Client: My target is Immunity protein 35 of a polymorphic toxin system from Streptosporangiaceae, or possibly one domain of it.

Its sequence is: MPATPMRAPDESAARHQRLVRLGLEVSRHRPARLIRRPNGQWALTVGTETVYCAGAEGVYAYVTHHGLILSPANDEGILHAATHLAGGFTR

The starting design, an 87-residue minibinder, is: MSEEEKKEEKKEARKFLNKALKMVKKGLKKVSKEDVEEVYKMFKEGGSERQVRTMEEARNIANGNPKIALKFMAQVIALYLEELEEQ

Computed backbone of the complex, before any changes:
């Protein structure tokens, strides 16, 4: 495989992988659907929420479609973001 | 709020967000902490409270790396523009 610097395609794969992980965690509790938008951006839909993975160069975060940052997109952050998405209206 | 006031508010918000995005893209050419602070100041002066908090969080997550902060800011501003066009 060619040794290519991490650029936009590699960043897309990194964001996609992080959304897949979040989707798997949310799916333990409620339906979550991963889609690819026409603009090439991955999105995770959970109820009325749409979540993206933003960031670059190994530093990523989950962000809602309103631009609210839920958490870093790391192991601990996945649990925090999934808790928000799974229980966002239980009160 | 009248239809004319809503249309003018949307037009002004679009102009502000596009200006902020241009500043971020300019900052990505010469990546510096000053560019991050300029974008943050733009939102402090012209953005909503939610937008200001998110720009501050973007700086915090980037942990002093201005390239990462600017890339976060660009992605979030793009979401703001999409949100605006849905109204």
């Amino acid at each position: 495989m060619p040794a290519t610097p991490m650029r936009a395609p590699d960043e897309s794969a990194a964001r996609h992988q992080r959304l897949v992980r979040l989707g798997l965690e949310v799916s333990r509790h409620r339906p979550a659907r991963l889609i690819r938008r026409p603009n090439g951006q991955w999105a995770l839909t959970v109820g009325t929420e749409t979540v993206y993975c933003a960031g670059a160069e190994g530093v990523y975060a989950y962000v809602t479609h309103h631009g609210l940052i839920l958490s870093p997109a790391n192991d601990e952050g996945i649990l925090h973001a999934a808790t928000h998405l799974a229980g966002g209206f239980t009160r | 709020m009248s239809e004319e006031e809503k249309k003018e508010e949307k037009k002004e918000a679009r102009k502000f967000l596009n200006k902020a995005l241009k500043m971020v893209k300019k900052g990505l050419k010469k990546v510096s902490k000053e560019d991050v602070e300029e974008v943050y100041k733009m939102f402090k002066e012209g953005g909503s409270e939610r937008q200001v908090r998110t720009m501050e969080e973007a700086r915090n997550i980037a942990n002093g790396n201005p390239k990462i902060a600017l890339k976060f800011m660009a992605q979030v501003i793009a979401l703001y523009l999409e949100e605006l066009e849905e109204q």

What is the site like?

Consultant: It consists mostly of strands and loops. The binder's third and fourth helices cover a largely nonpolar patch that includes the target's Tyr52, Ala54, Val59, Ala61, Val63 and Ile69, bordered by its Arg37, Glu57 and His66. All structures and binding outcomes here are computed estimates, not measurements.

Client: How does a mutant with A58V, K67Q, F72W and L79A fare?

Consultant: It is far inferior by the score and has no reliable pose. In the starting binder, Ala58 grazes target Ile69, Lys67 pairs with target Glu57, Phe72 lies against the target's Ala54, Gly55 and Val59 to Ala61, and Leu79 meets target Tyr52 and Val63. Crowding, lost charge or lost nonpolar contact could each be responsible.

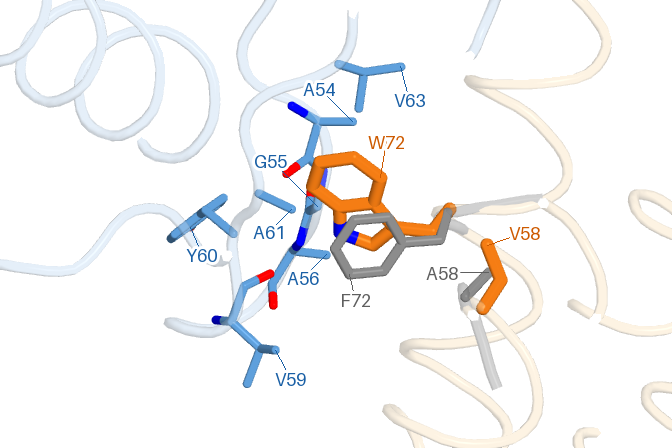
F72W and A58V are laid onto the earlier pose near target Ala54, Val59 and Ala61, with old side chains gray, new ones orange and target residues blue. The close-ups each come from a single predicted structure, whose polar contacts are dashed; the description keeps to bonds found in a majority of the models.

Client: What about Q75E?

Consultant: That is inferior by the score. Like the glutamine, binder Glu75 touches target Ala54 and hydrogen-bonds to the Gly55 backbone, and it adds a salt bridge to target Arg15. The contacts don't explain the decline, though partly burying a charge may be costly.

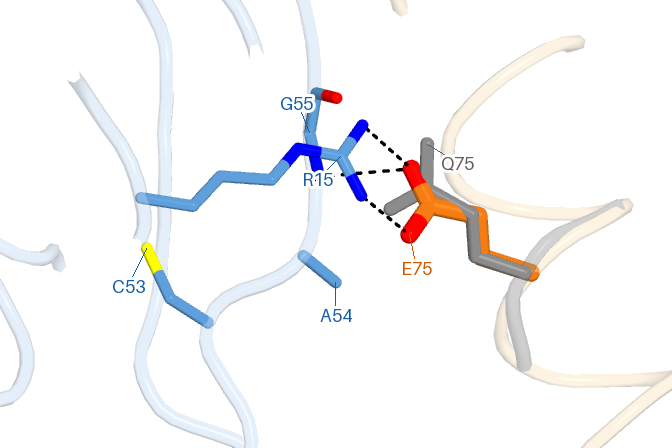
Q75E is shown with target Arg15, Ala54 and Gly55.

Client: And R50F with I61T?

Consultant: The pair is far inferior by the score, with no dependable placement. Binder Arg50 only brushes target His66 beforehand, whereas Ile61 rests against target Ile69. A smaller, more polar threonine may weaken that contact, but neither change is isolated.

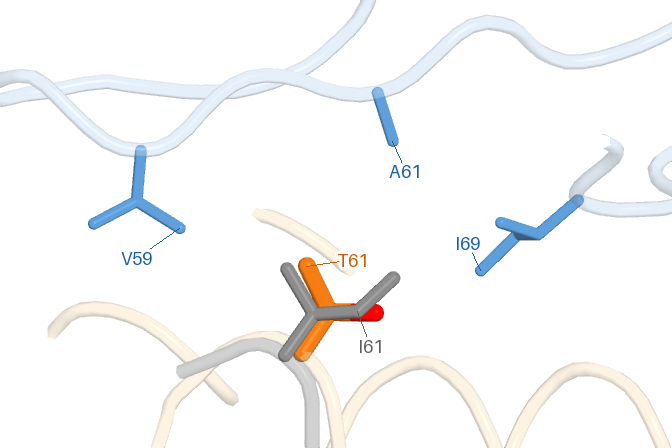
I61T is shown near target Val59, Ala61 and Ile69.

Client: What does L79I do?

Consultant: It is superior by the score and replaces the starting design as the incumbent. Binder Ile79 keeps leucine's contacts with target Tyr52 and Val63 and adds His65, so branching nearer the backbone may fit this surface better. Binder Glu82 gains a hydrogen bond to target Tyr52, Phe72 trades target Val59 and Tyr60 for Ile69, and Lys71 loses its salt bridge to target Glu57.

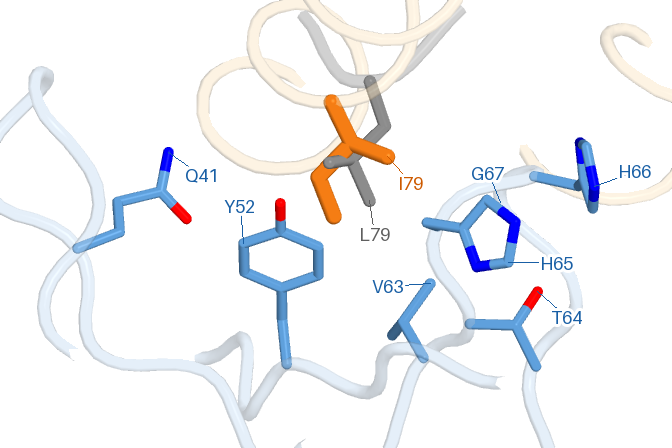
L79I is shown among target Tyr52, Val63 and His65.

Client: How about T54E, K67H, I79Y and E82Y together?

Consultant: By the score this is far inferior, and its pose is uncertain. In the incumbent, Thr54 hydrogen-bonds to the target's Gly67 backbone, Ile79 fits against target Tyr52, Val63 and His65, and Lys67 and Glu82 pair with target Glu57 and Arg37. The mutant disturbs both charge pairs while adding bulky rings, so the blame can't be assigned.

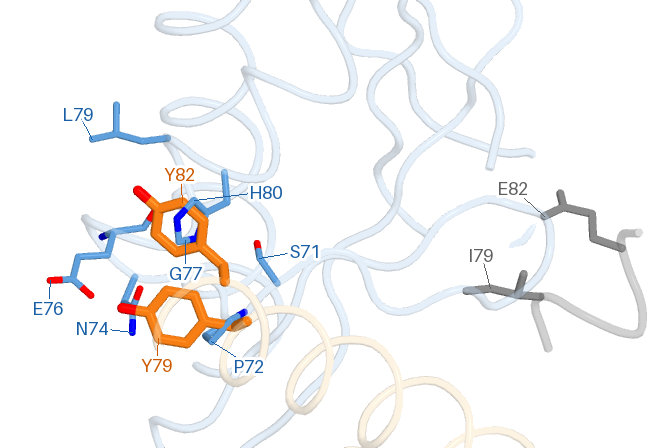
I79Y and E82Y are laid onto the earlier pose, with target Ser71, Pro72, Asn74 and Glu76 among the residues drawn.

Client: What happens with E57L and Y80H?

Consultant: The result is far inferior by the score, without a trustworthy pose. Before the changes, the binder's Glu57 leans on target Ile69, and its Tyr80 skims target His66 and Gly67. Leucine might seem a natural partner for isoleucine, so these contacts offer no clear cause.

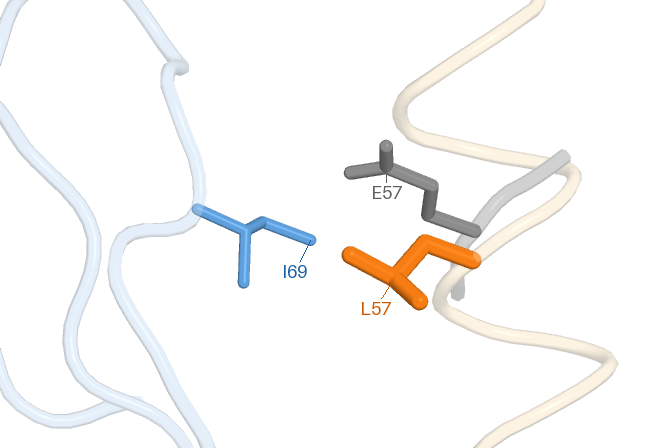
The binder's E57L is shown beside target Ile69.

Client: And I61W alone?

Consultant: It is far inferior by the score. Binder Trp61 leaves target Ile69 for Val59, Tyr60, Ala61 and Pro72. Although binder Thr54 gains contact with target Gly67, Glu82 loses its hydrogen bond to target Tyr52, and Glu83 loses hold of target His66. The large ring may shift the binder at the expense of distant contacts.

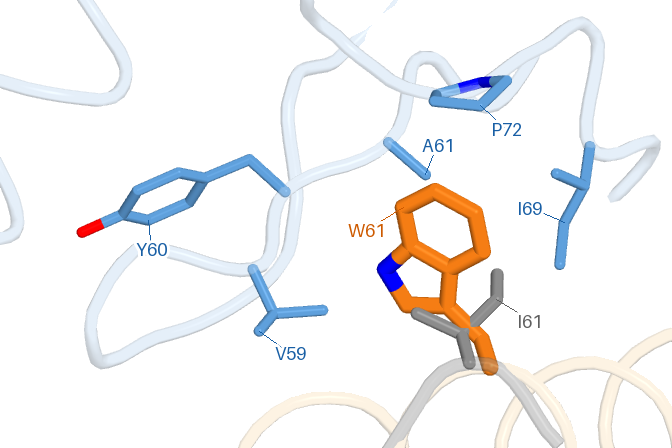
I61W is shown with target Val59, Tyr60, Ala61, Ile69 and Pro72.

Client: What comes of T54N?

Consultant: This mutant is far inferior by the score and can't be placed with confidence. Binder Thr54 both hydrogen-bonds to the target's Gly67 backbone and touches Ile69. Threonine's compact pairing of hydroxyl and methyl probably suits that double role, and asparagine lacks the methyl.

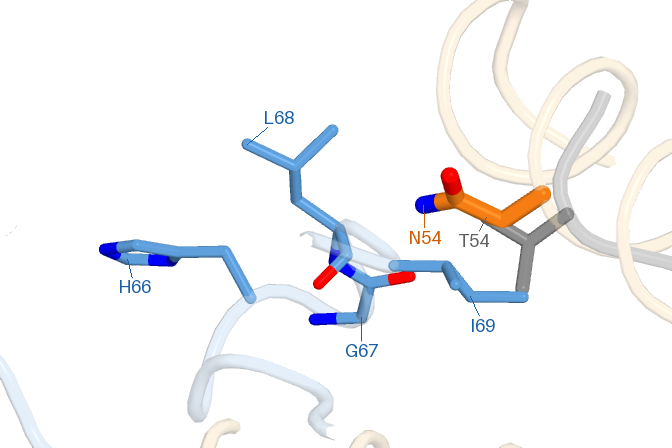
T54N is shown beside target His66, Gly67, Leu68 and Ile69.

Client: Suppose R50M accompanies T54N?

Consultant: That too is far inferior by the score, with no settled pose. It replaces binder Arg50, at the fringe of target His66, as well as the threonine against target Gly67 and Ile69. Since T54N alone has a similar result, this says little about methionine.

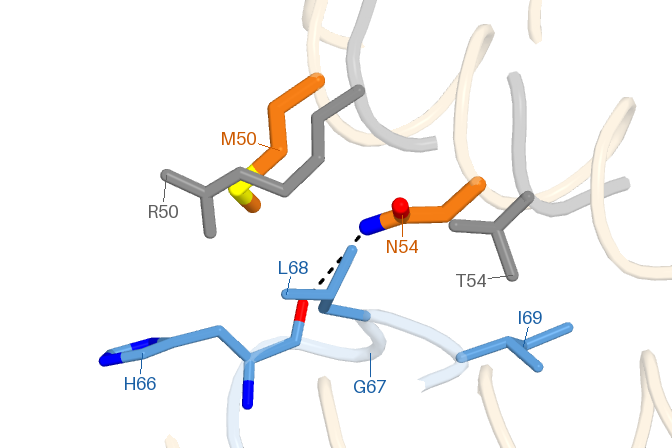
T54N and R50M are shown along target His66 to Ile69.

Client: How do E56K, F72M, Y80H and E83Y fare?

Consultant: They are superior by the score and join L79I in the incumbent. Binder Met72 lies on target Val59, Tyr60 and Ala61, where phenylalanine covers Ala54, Gly55, Ala61, Val63 and Ile69. Binder His80 turns tyrosine's glancing touch into close contact with target His66 and Gly67, hydrogen-bonding to the His66 backbone. Binder Tyr83 gives up glutamate's hydrogen bond to target His66 but lies against both His65 and His66. Binder position 56 has no lasting contact either way.

Meanwhile, binder Arg50 and Thr54 reach target Leu68, and Thr54 moves its hydrogen bond from the target's Gly67 backbone to that of Ile69. Binder Lys67 and Ile68 stop resting against target Glu57. A better fit around the target's histidine loop is plausible, but no single change can take the credit.

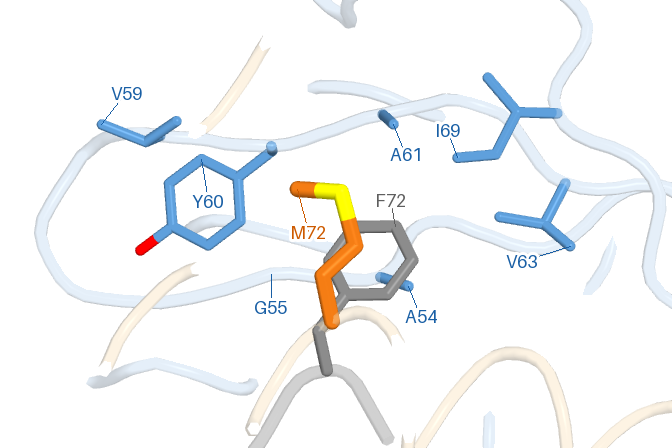
F72M is shown with target Ala54, Val59, Tyr60, Ala61 and Ile69.

Client: What about R50M with R59M?

Consultant: By the score the pair is superior, and both enter the incumbent. Binder Met50 touches target Leu68 just as arginine does, while binder position 59 makes no consistent contact before or after. An uncharged chain may suit leucine better, but the contacts don't reveal which change helps.

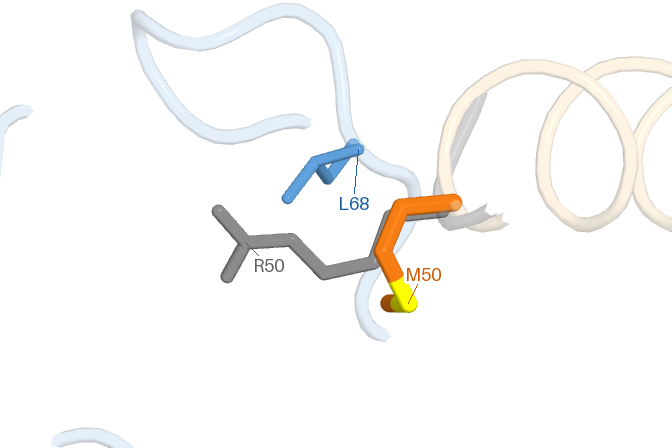
R50M is shown beside target Leu68.

Client: How does T54N do on this incumbent?

Consultant: It is inferior by the score. Binder Asn54 keeps threonine's contact and backbone hydrogen bond with target Ile69 and adds a bond to the Gly67 backbone, but loses Leu68. Binder Met50 and Met72 gain target Gly67 and Gly55, respectively, while Lys67 loses its salt bridge to target Glu57. The extra hydrogen bond apparently doesn't repay the losses.

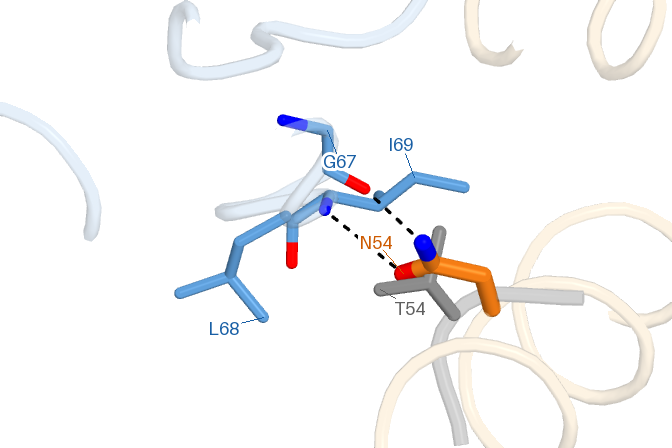
T54N is shown with target Gly67, Leu68 and Ile69.

Client: And T54M?

Consultant: Methionine there is also inferior by the score. It retains contact with target Leu68 and Ile69 but loses the backbone hydrogen bond. Binder His80 slips off target Gly67, although Lys67 gains contact with target Glu57 and Tyr83 bonds to target His66. Together with asparagine, this suggests the position needs threonine's small size and mixed character.

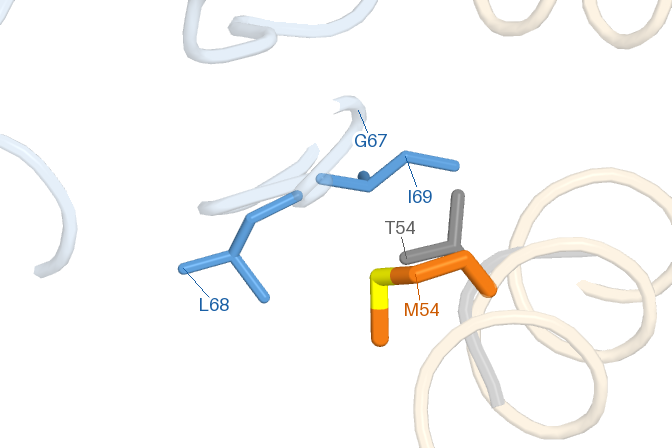
T54M is shown against target Gly67, Leu68 and Ile69.

Client: What of I61V, M72A, I79M and E82F?

Consultant: The combination is far inferior by the score, and no convincing pose emerges. In the incumbent, Ile61 meets target Pro72, Met72 covers target Ala54 and Val59 to Ala61, Ile79 meets target Tyr52, Val63 and His65, and Glu82 engages target Arg37 and Asn39. Shrinking or reshaping the nonpolar side chains and removing the charge could all contribute.

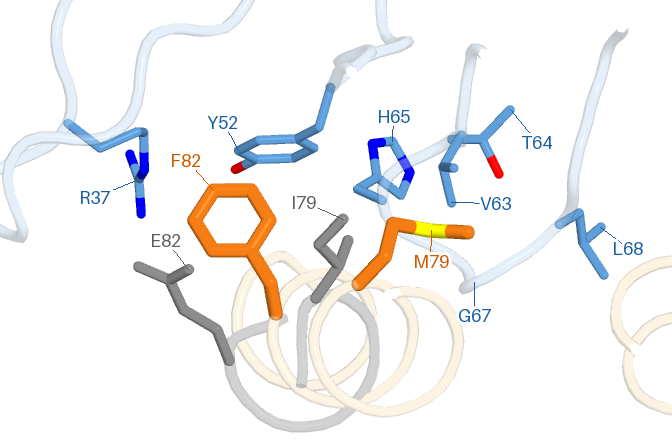
I79M and E82F are laid onto the earlier pose near target Arg37, Tyr52, Val63 and His65.

Client: What if T54N comes with N60K?

Consultant: That mutant is inferior by the score. Binder Asn54 again trades target Leu68 for a Gly67 backbone bond, and Lys67 again loses its salt bridge. Binder position 60 has no stable contact with either side chain. Binder Arg53 gains a hydrogen bond to the target's Ile69 backbone, which seems too little to compensate.

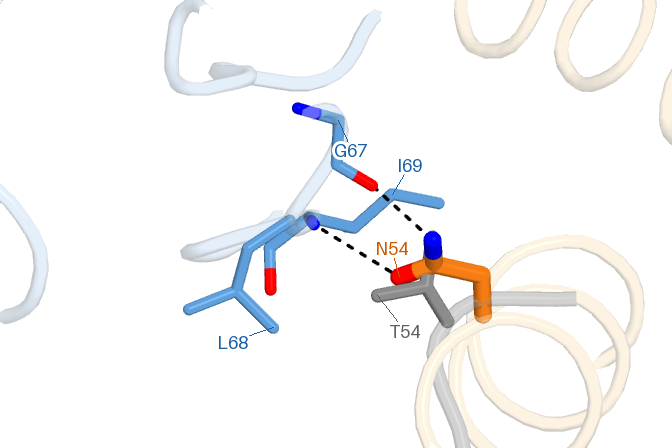
T54N is shown near target Gly67, Leu68 and Ile69.

Client: How about M50I, Q51M, Q75T and E82Q?

Consultant: By the score, that set is far inferior. Binder position 50 loses target Leu68, as do Thr54 and the lightly touching position 51. Binder Thr75 keeps target Ala54 but lacks glutamine's bond to the Gly55 backbone. Binder Gln82 hydrogen-bonds to target Asn39 and Tyr52 but gives up the Arg37 salt bridge. Shorter reach and lost charge are plausible causes, though they can't be separated.

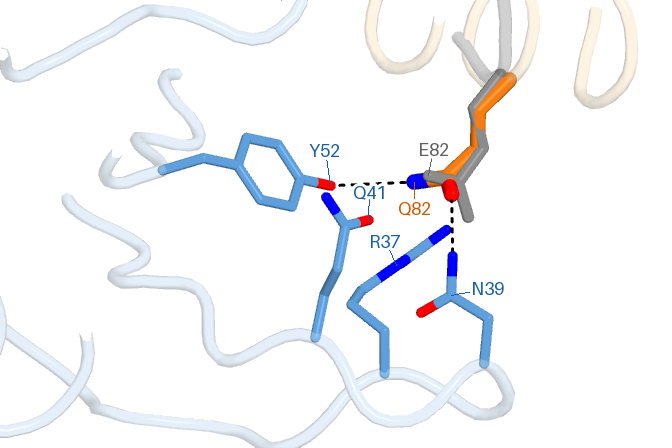
E82Q is shown with target Arg37, Asn39, Gln41 and Tyr52.

Client: And E86S?

Consultant: It is about level by the score, so the incumbent stays. Binder Glu86 forms a salt bridge with target Arg37, whereas serine makes no persistent contact. That bridge may be dispensable because binder Glu82 already pairs with the same arginine.

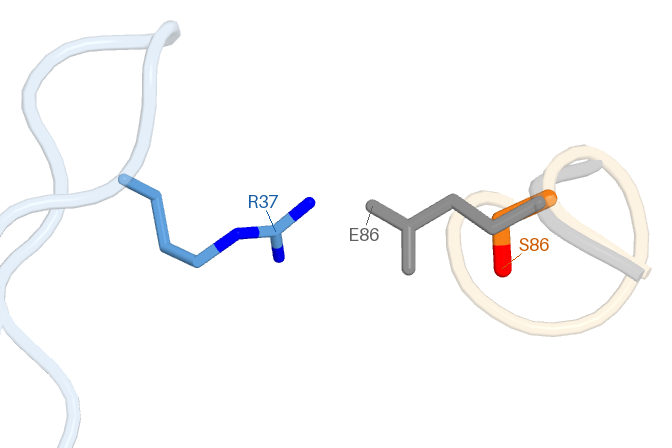
E86S is shown near target Arg37.

Client: Which design comes out best overall?

Consultant: The one carrying R50M, E56K, R59M, F72M, L79I, Y80H and E83Y. It is far superior to the start by the score, and its interface is predicted with confidence.

Its sequence is: MSEEEKKEEKKEARKFLNKALKMVKKGLKKVSKEDVEEVYKMFKEGGSEMQVRTMKEAMNIANGNPKIALKMMAQVIAIHLEYLEEQ

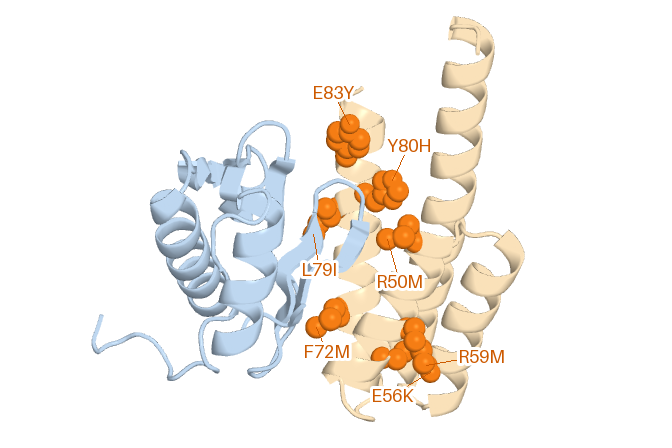
The whole final complex is shown with the target pale blue, the binder pale orange and side chains that differ from the start as orange spheres.

Client: So what does this target want from a binder?

Consultant: The predictions favor medium-sized nonpolar side chains across the middle of the site: Ile61 by target Pro72, Met72 over target Ala54 and Val59 to Ala61, and Ile79 against target Tyr52, Val63 and His65. They also favor hydrogen bonds to the target's exposed backbone, from binder Thr54 to Ile69 and from a neutral Gln75 to Gly55.

The best design sets the rings of His80 and Tyr83 at the target's histidine loop and Met50 by target Leu68, though these, like Met72, are supported only in combination. At the rim it matches charges, with Lys67 and Lys71 facing target Glu57 and Glu82 facing target Arg37, while Glu86 appears optional.

The predictions argue against tryptophan at binder position 61, glutamate at 75, and asparagine or methionine at 54. They also disfavor combinations that shrink the central nonpolar side chains while removing charge pairs. Added contacts alone don't ensure stronger predicted binding, so judge each by what it displaces.